# Minibinder variants against a Sphingobacteriaceae haloacid dehalogenase-like hydrolase

The target is a haloacid dehalogenase-like hydrolase from Sphingobacteriaceae.

Target sequence: MKSYKEYPSDKNVFLFELDDILYPKKDYILQVYYLFSNFIEFTETTPDSKSLLSFMQKQYEEYGEDGMFDKIKEQFGLAEQYREKFGRIHVQAHLPLKLLLFPETTQLLQDLQDAGKNVAILTKGNPLEQLNKLKHIDWQGLDKGMKVYFIDELNFRNIEPISYIADEFRIQPEEIAIIE

Starting binder: DDDLFNAGGEGEDDPFNFTIQDLIEMYRRQGLSEENIALLRRLILKLARSGKFAFQKIDDPEEQLKSDVRFIAAILMFLTPEELIAVIKKRLN

Computed backbone of the complex, before any changes:
């Protein structure tokens, strides 16, 4: 991540991606998996939560989150009915621990705020899941007045994100710095 | 309003302020009877006292209890009222 001084002085709006830019994505995903694994042990005799979590963590670290519920079904024989609950937990989880910003990100956000620059978020993914992540971040007061834009929602509406955001801030698109 | 954290009031949107009372009100709105709500309270305390649902070790016993209760509520919220009643019957006998 660039420091503030490495950006051209004509940048006036700074757009951040969320996952792995502001905070480590794994800190959200592994807490979701922890909640799900305990939910399954609570409602079923097997698998136990430690075995399920260890499996999900190893699969996530090696292959990412794609197809995780199908992998759980193959490994443990978990009933298909839990697929919907697995999806809901990703969107609606109350995480045990706050999500912490990367130290470099904290410093950049502080420098941008001190310089009077505008900061906003432009993020990919399910808007409801991304919103839940944002709600769990310990912002240290650095989120005041911060706007959030969801790429998938704007694309669904056939809106080009950069021009749209530039218009809302009443700036030219060239004044936007993208941090992804 | 564009403000990420001001929609509906700051305390209402803080996921770390989720409590047993929030869980109970959620189920009450879904039609859970007051008898089953009383049983839910007993279930949560039984689970918290078991120590099996402690997410992390906290030195202060009062803070440990609060943490464990919040974690248990965060798990239980994904049950339907019908599923919750079945769990209550199974675990409280």
């Amino acid at each position: 991540m660039k420091s503030y001084k490495e950006y051209p002085s004509d940048k006036n709006v700074f757009l951040f991606e969320l996952d792995d830019i502001l905070y480590p994505k794994k800190d959200y995903i592994l807490q979701v998996y922890y909640l799900f694994s305990n939910f399954i042990e609570f409602t079923e005799t097997t698998p136990d939560s430690k075995s399920l979590l260890s499996f999900m963590q190893k699969q996530y670290e090696e292959y990412g989150e794609d197809g995780m519920f199908d992998k759980i079904k193959e490994q443990f024989g978990l009933a298909e009915q839990y697929r919907e609950k697995f999806g809901r937990i990703h969107v609606q989880a109350h995480l045990p621990l706050k999500l912490l910003l990367f130290p470099e990100t904290t410093q950049l956000l502080q420098d941008l705020q001190d310089a009077g620059k505008n900061v906003a978020i432009l993020t990919k993914g399910n808007p409801l899941e991304q919103l839940n992540k944002l709600k769990h971040i310990d912002w240290q007061g650095l989120d005041k007045g911060m706007k959030v834009y969801f790429i998938d929602e704007l694309n669904f509406r056939n809106i080009e994100p950069i021009s749209y955001i530039a218009d809302e801030f009443r700036i030219q698109p060239e004044e936007i710095a993208i941090i992804e | 309003d564009d403000d990420l954290f001001n929609a509906g009031g700051e305390g209402e949107d803080d996921p770390f302020n989720f409590t047993i009372q929030d869980l109970i009100e959620m189920y009450r709105r879904q039609g859970l009877s007051e008898e089953n709500i009383a049983l839910l309270r007993r279930l949560i305390l039984k689970l918290a006292r078991s120590g099996k649902f402690a997410f992390q070790k906290i030195d202060d016993p009062e803070e440990q209890l609060k943490s464990d209760v919040r974690f248990i509520a965060a798990i239980l919220m994904f049950l339907t009222p019908e599923e919750l009643i079945a769990v209550i019957k199974k675990r409280l006998n």

All structures here are computed, and every effect on binding is a prediction rather than a measurement.

1. F55L/I75Y ranks far worse than the starting binder, which remains the parent. In the parent, loop residue F55 lies against target Y34, P96 and L97, while I75 in helix 4 meets target N38 and F39. The mutant cannot be placed reliably on the target, so a lost ring at 55 and crowding at 75 are only possible causes.

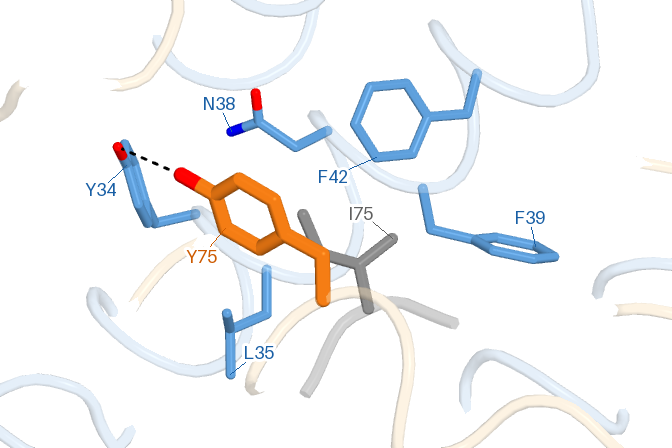
I75Y is shown near target N38 and F39, with the old side chain gray, the new one orange and target residues blue. Here and below, any dashes link polar atoms that lie close in one sampled model; the text goes by what most predictions agree on, which may be fewer bonds.

2. I75V/L79Y is expected to be a stronger binder and becomes the parent. The smaller valine still touches target N38 and F39. At loop position 79, leucine reaches only target F39, whereas tyrosine also meets F42 and hydrogen-bonds to T43. A ring with a polar tip plausibly suits this patch, though neither substitution is tested alone.

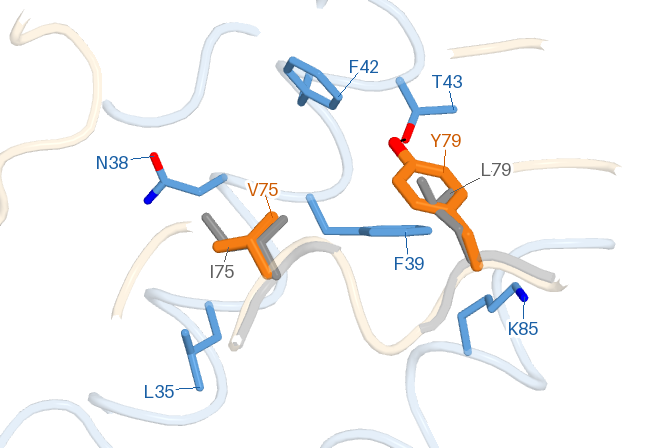
I75V/L79Y is shown with target N38, F39, F42 and T43.

3. With F18N/Y79S, predicted binding is much weaker. Asparagine gives up the contact that loop residue F18 makes with target H94, although binder T19 now engages that histidine. Serine only grazes target F39, T43 and K85, without the tyrosine's hydrogen bond. Losing either ring could account for the drop.

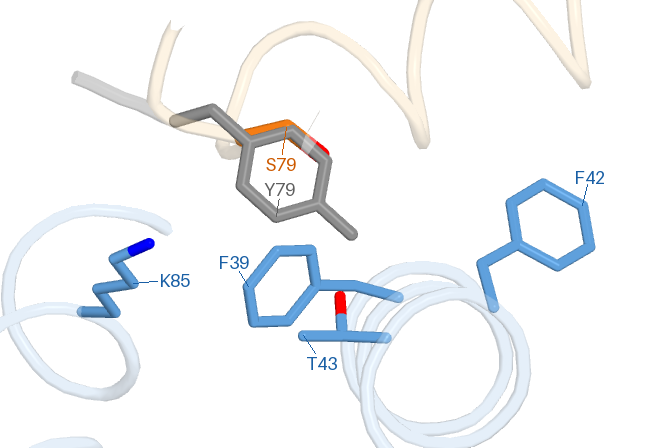
Y79S is shown beside target F39, F42, T43 and K85.

4. E83D ranks worse than the parent. E83 in helix 5 forms a salt bridge with target K85, while aspartate holds no stable contact. The charge is the same, so the shorter side chain probably lacks the necessary reach.

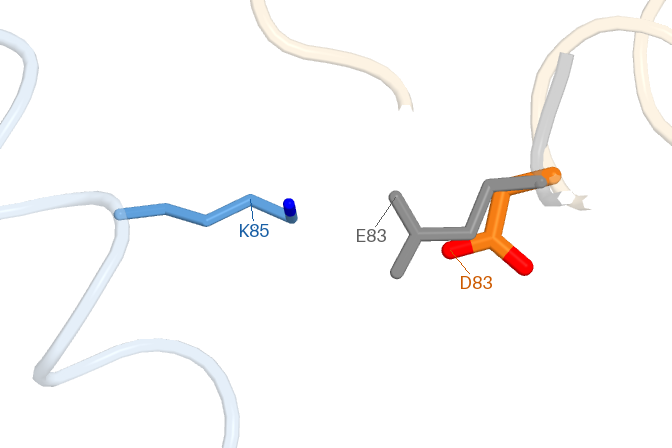
E83D is shown with target K85.

5. V87P/R91D is expected to be a much weaker binder. Both helix 5 positions still touch target F42, but the arginine's hydrogen bond to the F42 backbone disappears, and binder F78 loses its hold on target R88. Proline may distort the helix, and aspartate cannot replace arginine as a hydrogen-bond donor. Either could contribute.

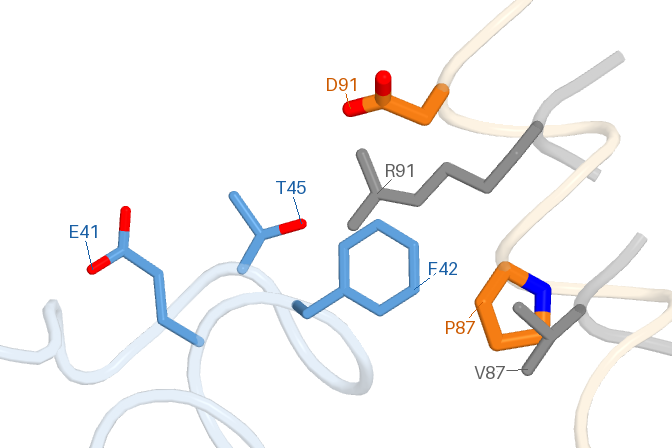
V87P/R91D is shown near target E41, F42 and T45.

6. Predicted binding is far weaker for E83W. Tryptophan spreads across target F39, T43, Y82 and K85 but gives up the salt bridge to K85. Together with E83D, this suggests that a well-placed negative charge matters more here than broader contact.

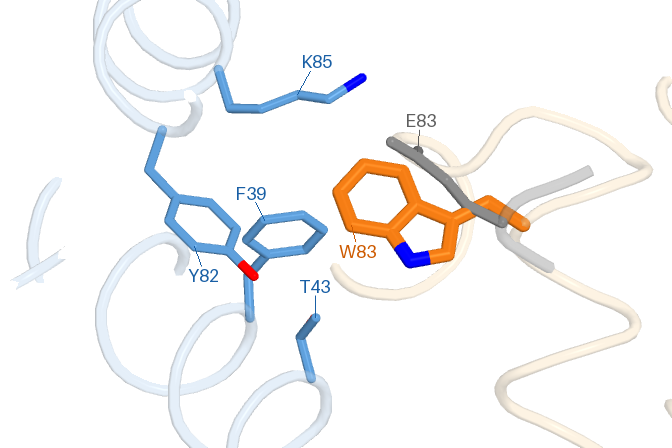
E83W is shown among target F39, T43, Y82 and K85.

7. The L43P mutant ranks worse. Leucine in helix 3 rests against target F42, whereas proline makes no lasting contact, and the salt bridge from binder K52 to target E41 also goes. Proline lacks a backbone amide hydrogen, so it may unsettle the helix as well as remove a hydrophobic contact.

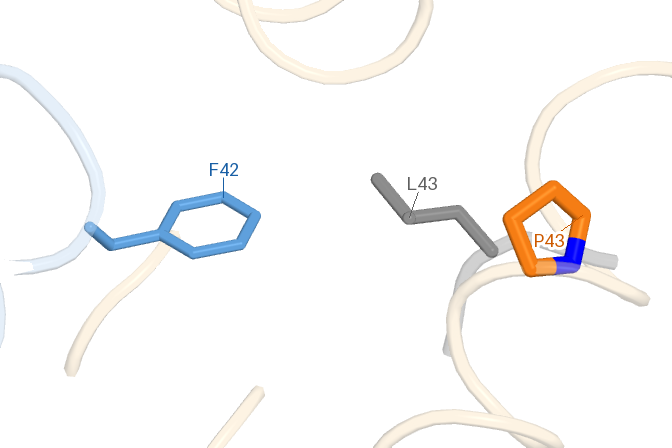
L43P is shown beside target F42.

8. F18G/V87D ranks far worse. In the parent, F18 touches target H94 and V87 touches target F42. The mutant's modelled placement is too uncertain for contacts to explain the result. A more flexible loop and a charge in place of a hydrophobic contact are both plausible costs.

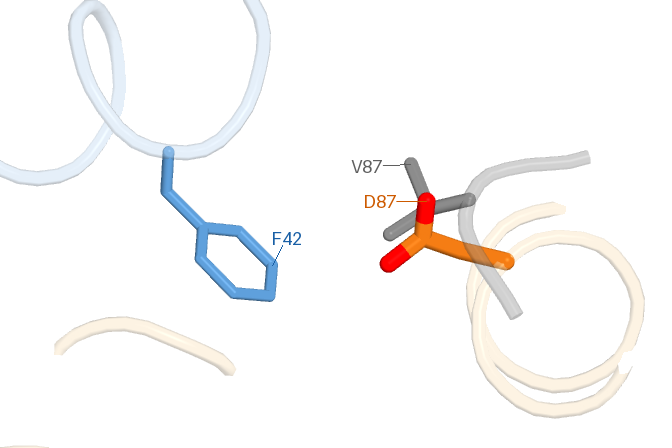
V87D is shown with target F42.

9. For F16Q/F53K, predicted binding is weaker. Loop residue F16 sits against target L97, K98 and H136; glutamine keeps K98 and hydrogen-bonds to the backbone of L95 and P96. In another binder loop, F53 contacts target F42, while lysine merely brushes Y34. The new polar contacts apparently do not repay the lost aromatic packing.

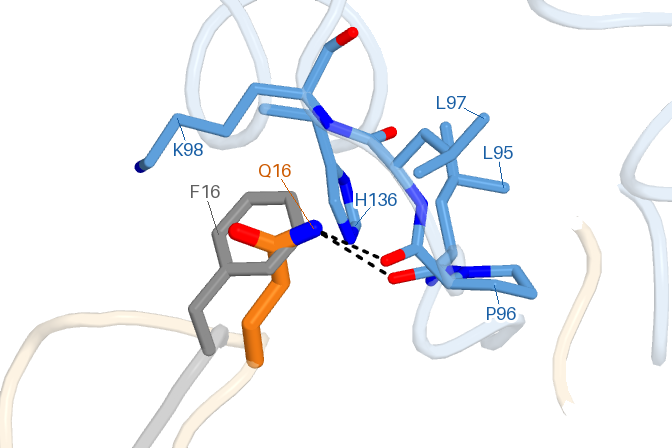
F16Q is shown with target L95, P96, L97, K98 and H136.

10. F18L/R91Q is expected to be a far weaker binder. Leucine retains the contact with target H94, and glutamine still touches target F42 but lacks the arginine's hydrogen bond to its backbone. That loss may matter, yet such modest contact changes do not fully explain so large a drop.

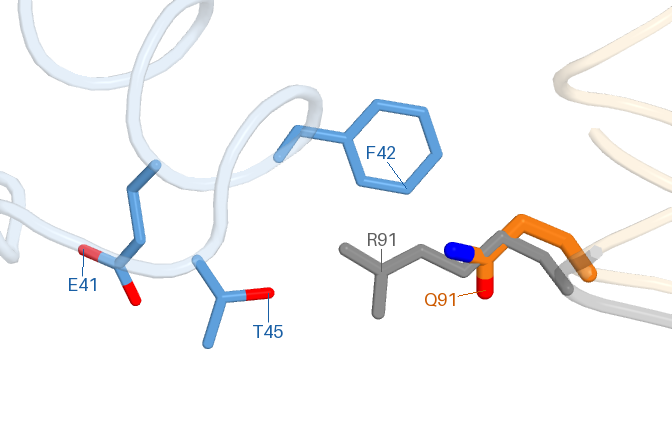
R91Q is shown near target E41, F42 and T45.

11. F16V/L76Y ranks much worse. The parent's F16 meets target L97, K98 and H136, and its L76 in helix 4 meets target F42. No trustworthy arrangement emerges for the mutant complex. Tyrosine might crowd F42, or valine might suit the loop poorly, but the two effects cannot be separated.

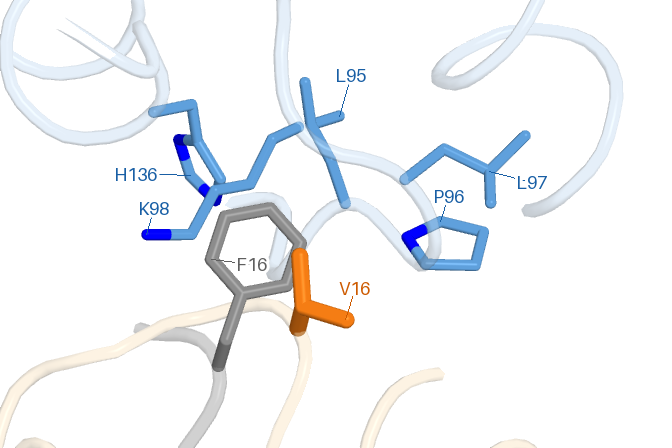
F16V is shown beside target L97, K98 and H136.

12. Predicted binding is weaker with L47I/E83D, so the parent is still mutant 2. Isoleucine preserves the leucine's contact from helix 3 to target F42, while aspartate again loses the salt bridge to target K85. Since E83D alone also ranks worse, it may be enough to explain this result.

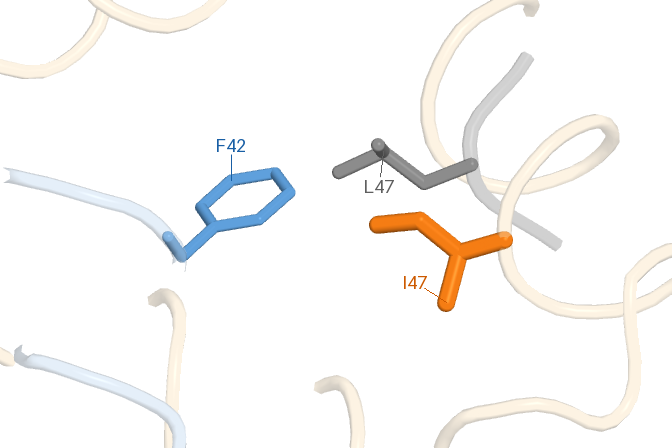
L47I is shown with target F42.

13. F16T/A74K ranks better and is carried forward as the parent. Threonine loses target H136 but keeps L97 and K98 and adds L95 and P96. In helix 4, alanine scarcely reaches target L35 and H94, whereas lysine lies along H94, L95 and P96. Fuller coverage of this target loop may explain the gain, which belongs to the pair. The hydrogen bond from binder R70 to the target L95 backbone is lost, as in several weaker-ranking mutants, so it appears dispensable.

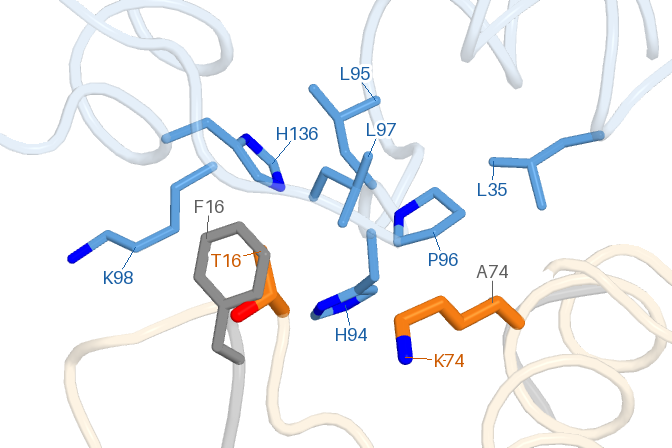
F16T/A74K is shown with target H94 through K98, L35 and H136.

14. K74R/M77K is expected to be a weaker binder than the new parent. Arginine hydrogen-bonds to the target H94 backbone but loses the lysine's contact with L95. At loop position 77, lysine keeps the methionine's contact with target H94 and adds hydrogen bonds to H94 and the Q92 backbone. Meanwhile, binder F78 loses its backbone hydrogen bond to target R88. The new bonds may not offset these losses or the cost of partly burying another charge.

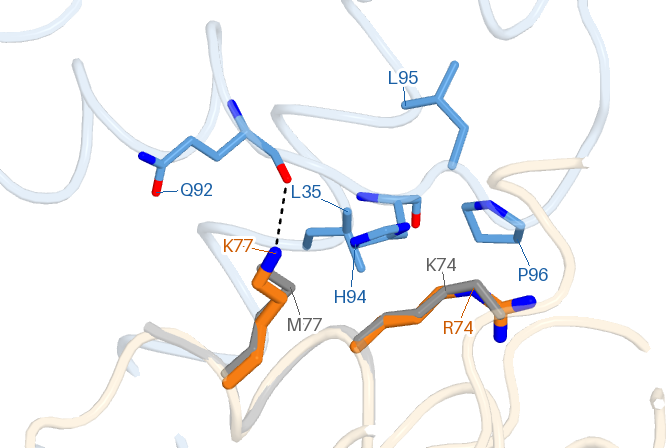
K74R/M77K is shown near target Q92, H94, L95 and P96.

15. With L47E, predicted binding is stronger, and the substitution is kept. Glutamate touches target F42 as leucine does, presumably through its methylene groups, and binder F53 gains a contact with target N38. No new salt bridge to the target appears, so the contacts leave the improvement largely unexplained.

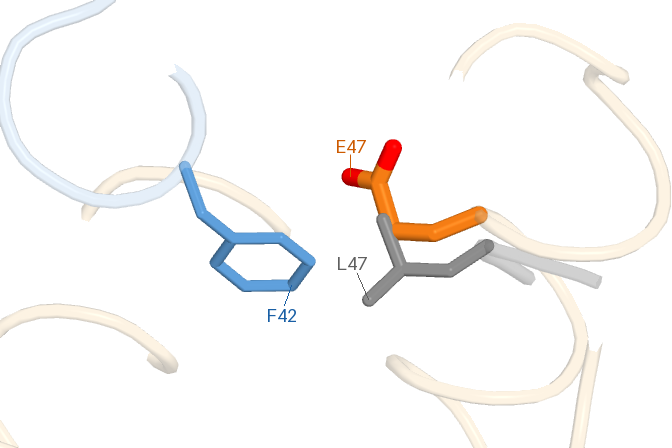
L47E is shown beside target F42.

The best design is mutant 15, which carries F16T/L47E/A74K/I75V/L79Y and ranks far better than the starting binder, with a confidently modelled interface.

Final binder: DDDLFNAGGEGEDDPTNFTIQDLIEMYRRQGLSEENIALLRRLILKEARSGKFAFQKIDDPEEQLKSDVRFIAKVLMFYTPEELIAVIKKRLN

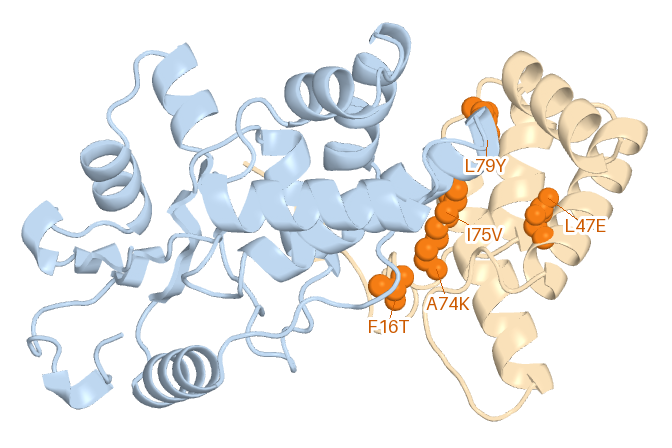
The final complex is shown with the target pale blue, the binder pale orange and the side chains that differ from the start as orange spheres.

The predictions favor a binder that surrounds the target's helical F39 and F42 with largely hydrophobic side chains: binder L43, F53, V75, L76, F78, Y79 and V87, with F55 and F71 covering target Y34 and P96. Position 47 also touches F42 but does better as glutamate than as leucine. Along target H94 to K98, they favor threonine at binder position 16 paired with lysine at 74, keeping F18 and M77.

The preferred polar contacts come from side chains with enough reach: binder E83 to target K85, binder Y79 to target T43, and binder R91 to the target F42 backbone. Single substitutions argue against aspartate or tryptophan at 83 and proline at 43. Paired substitutions, with less certain blame, argue against removing the rings at 18, 53, 55 or 79, placing tyrosine at 75 or 76, putting proline or aspartate at 87, and shortening R91. Extra contacts alone do not ensure stronger predicted binding.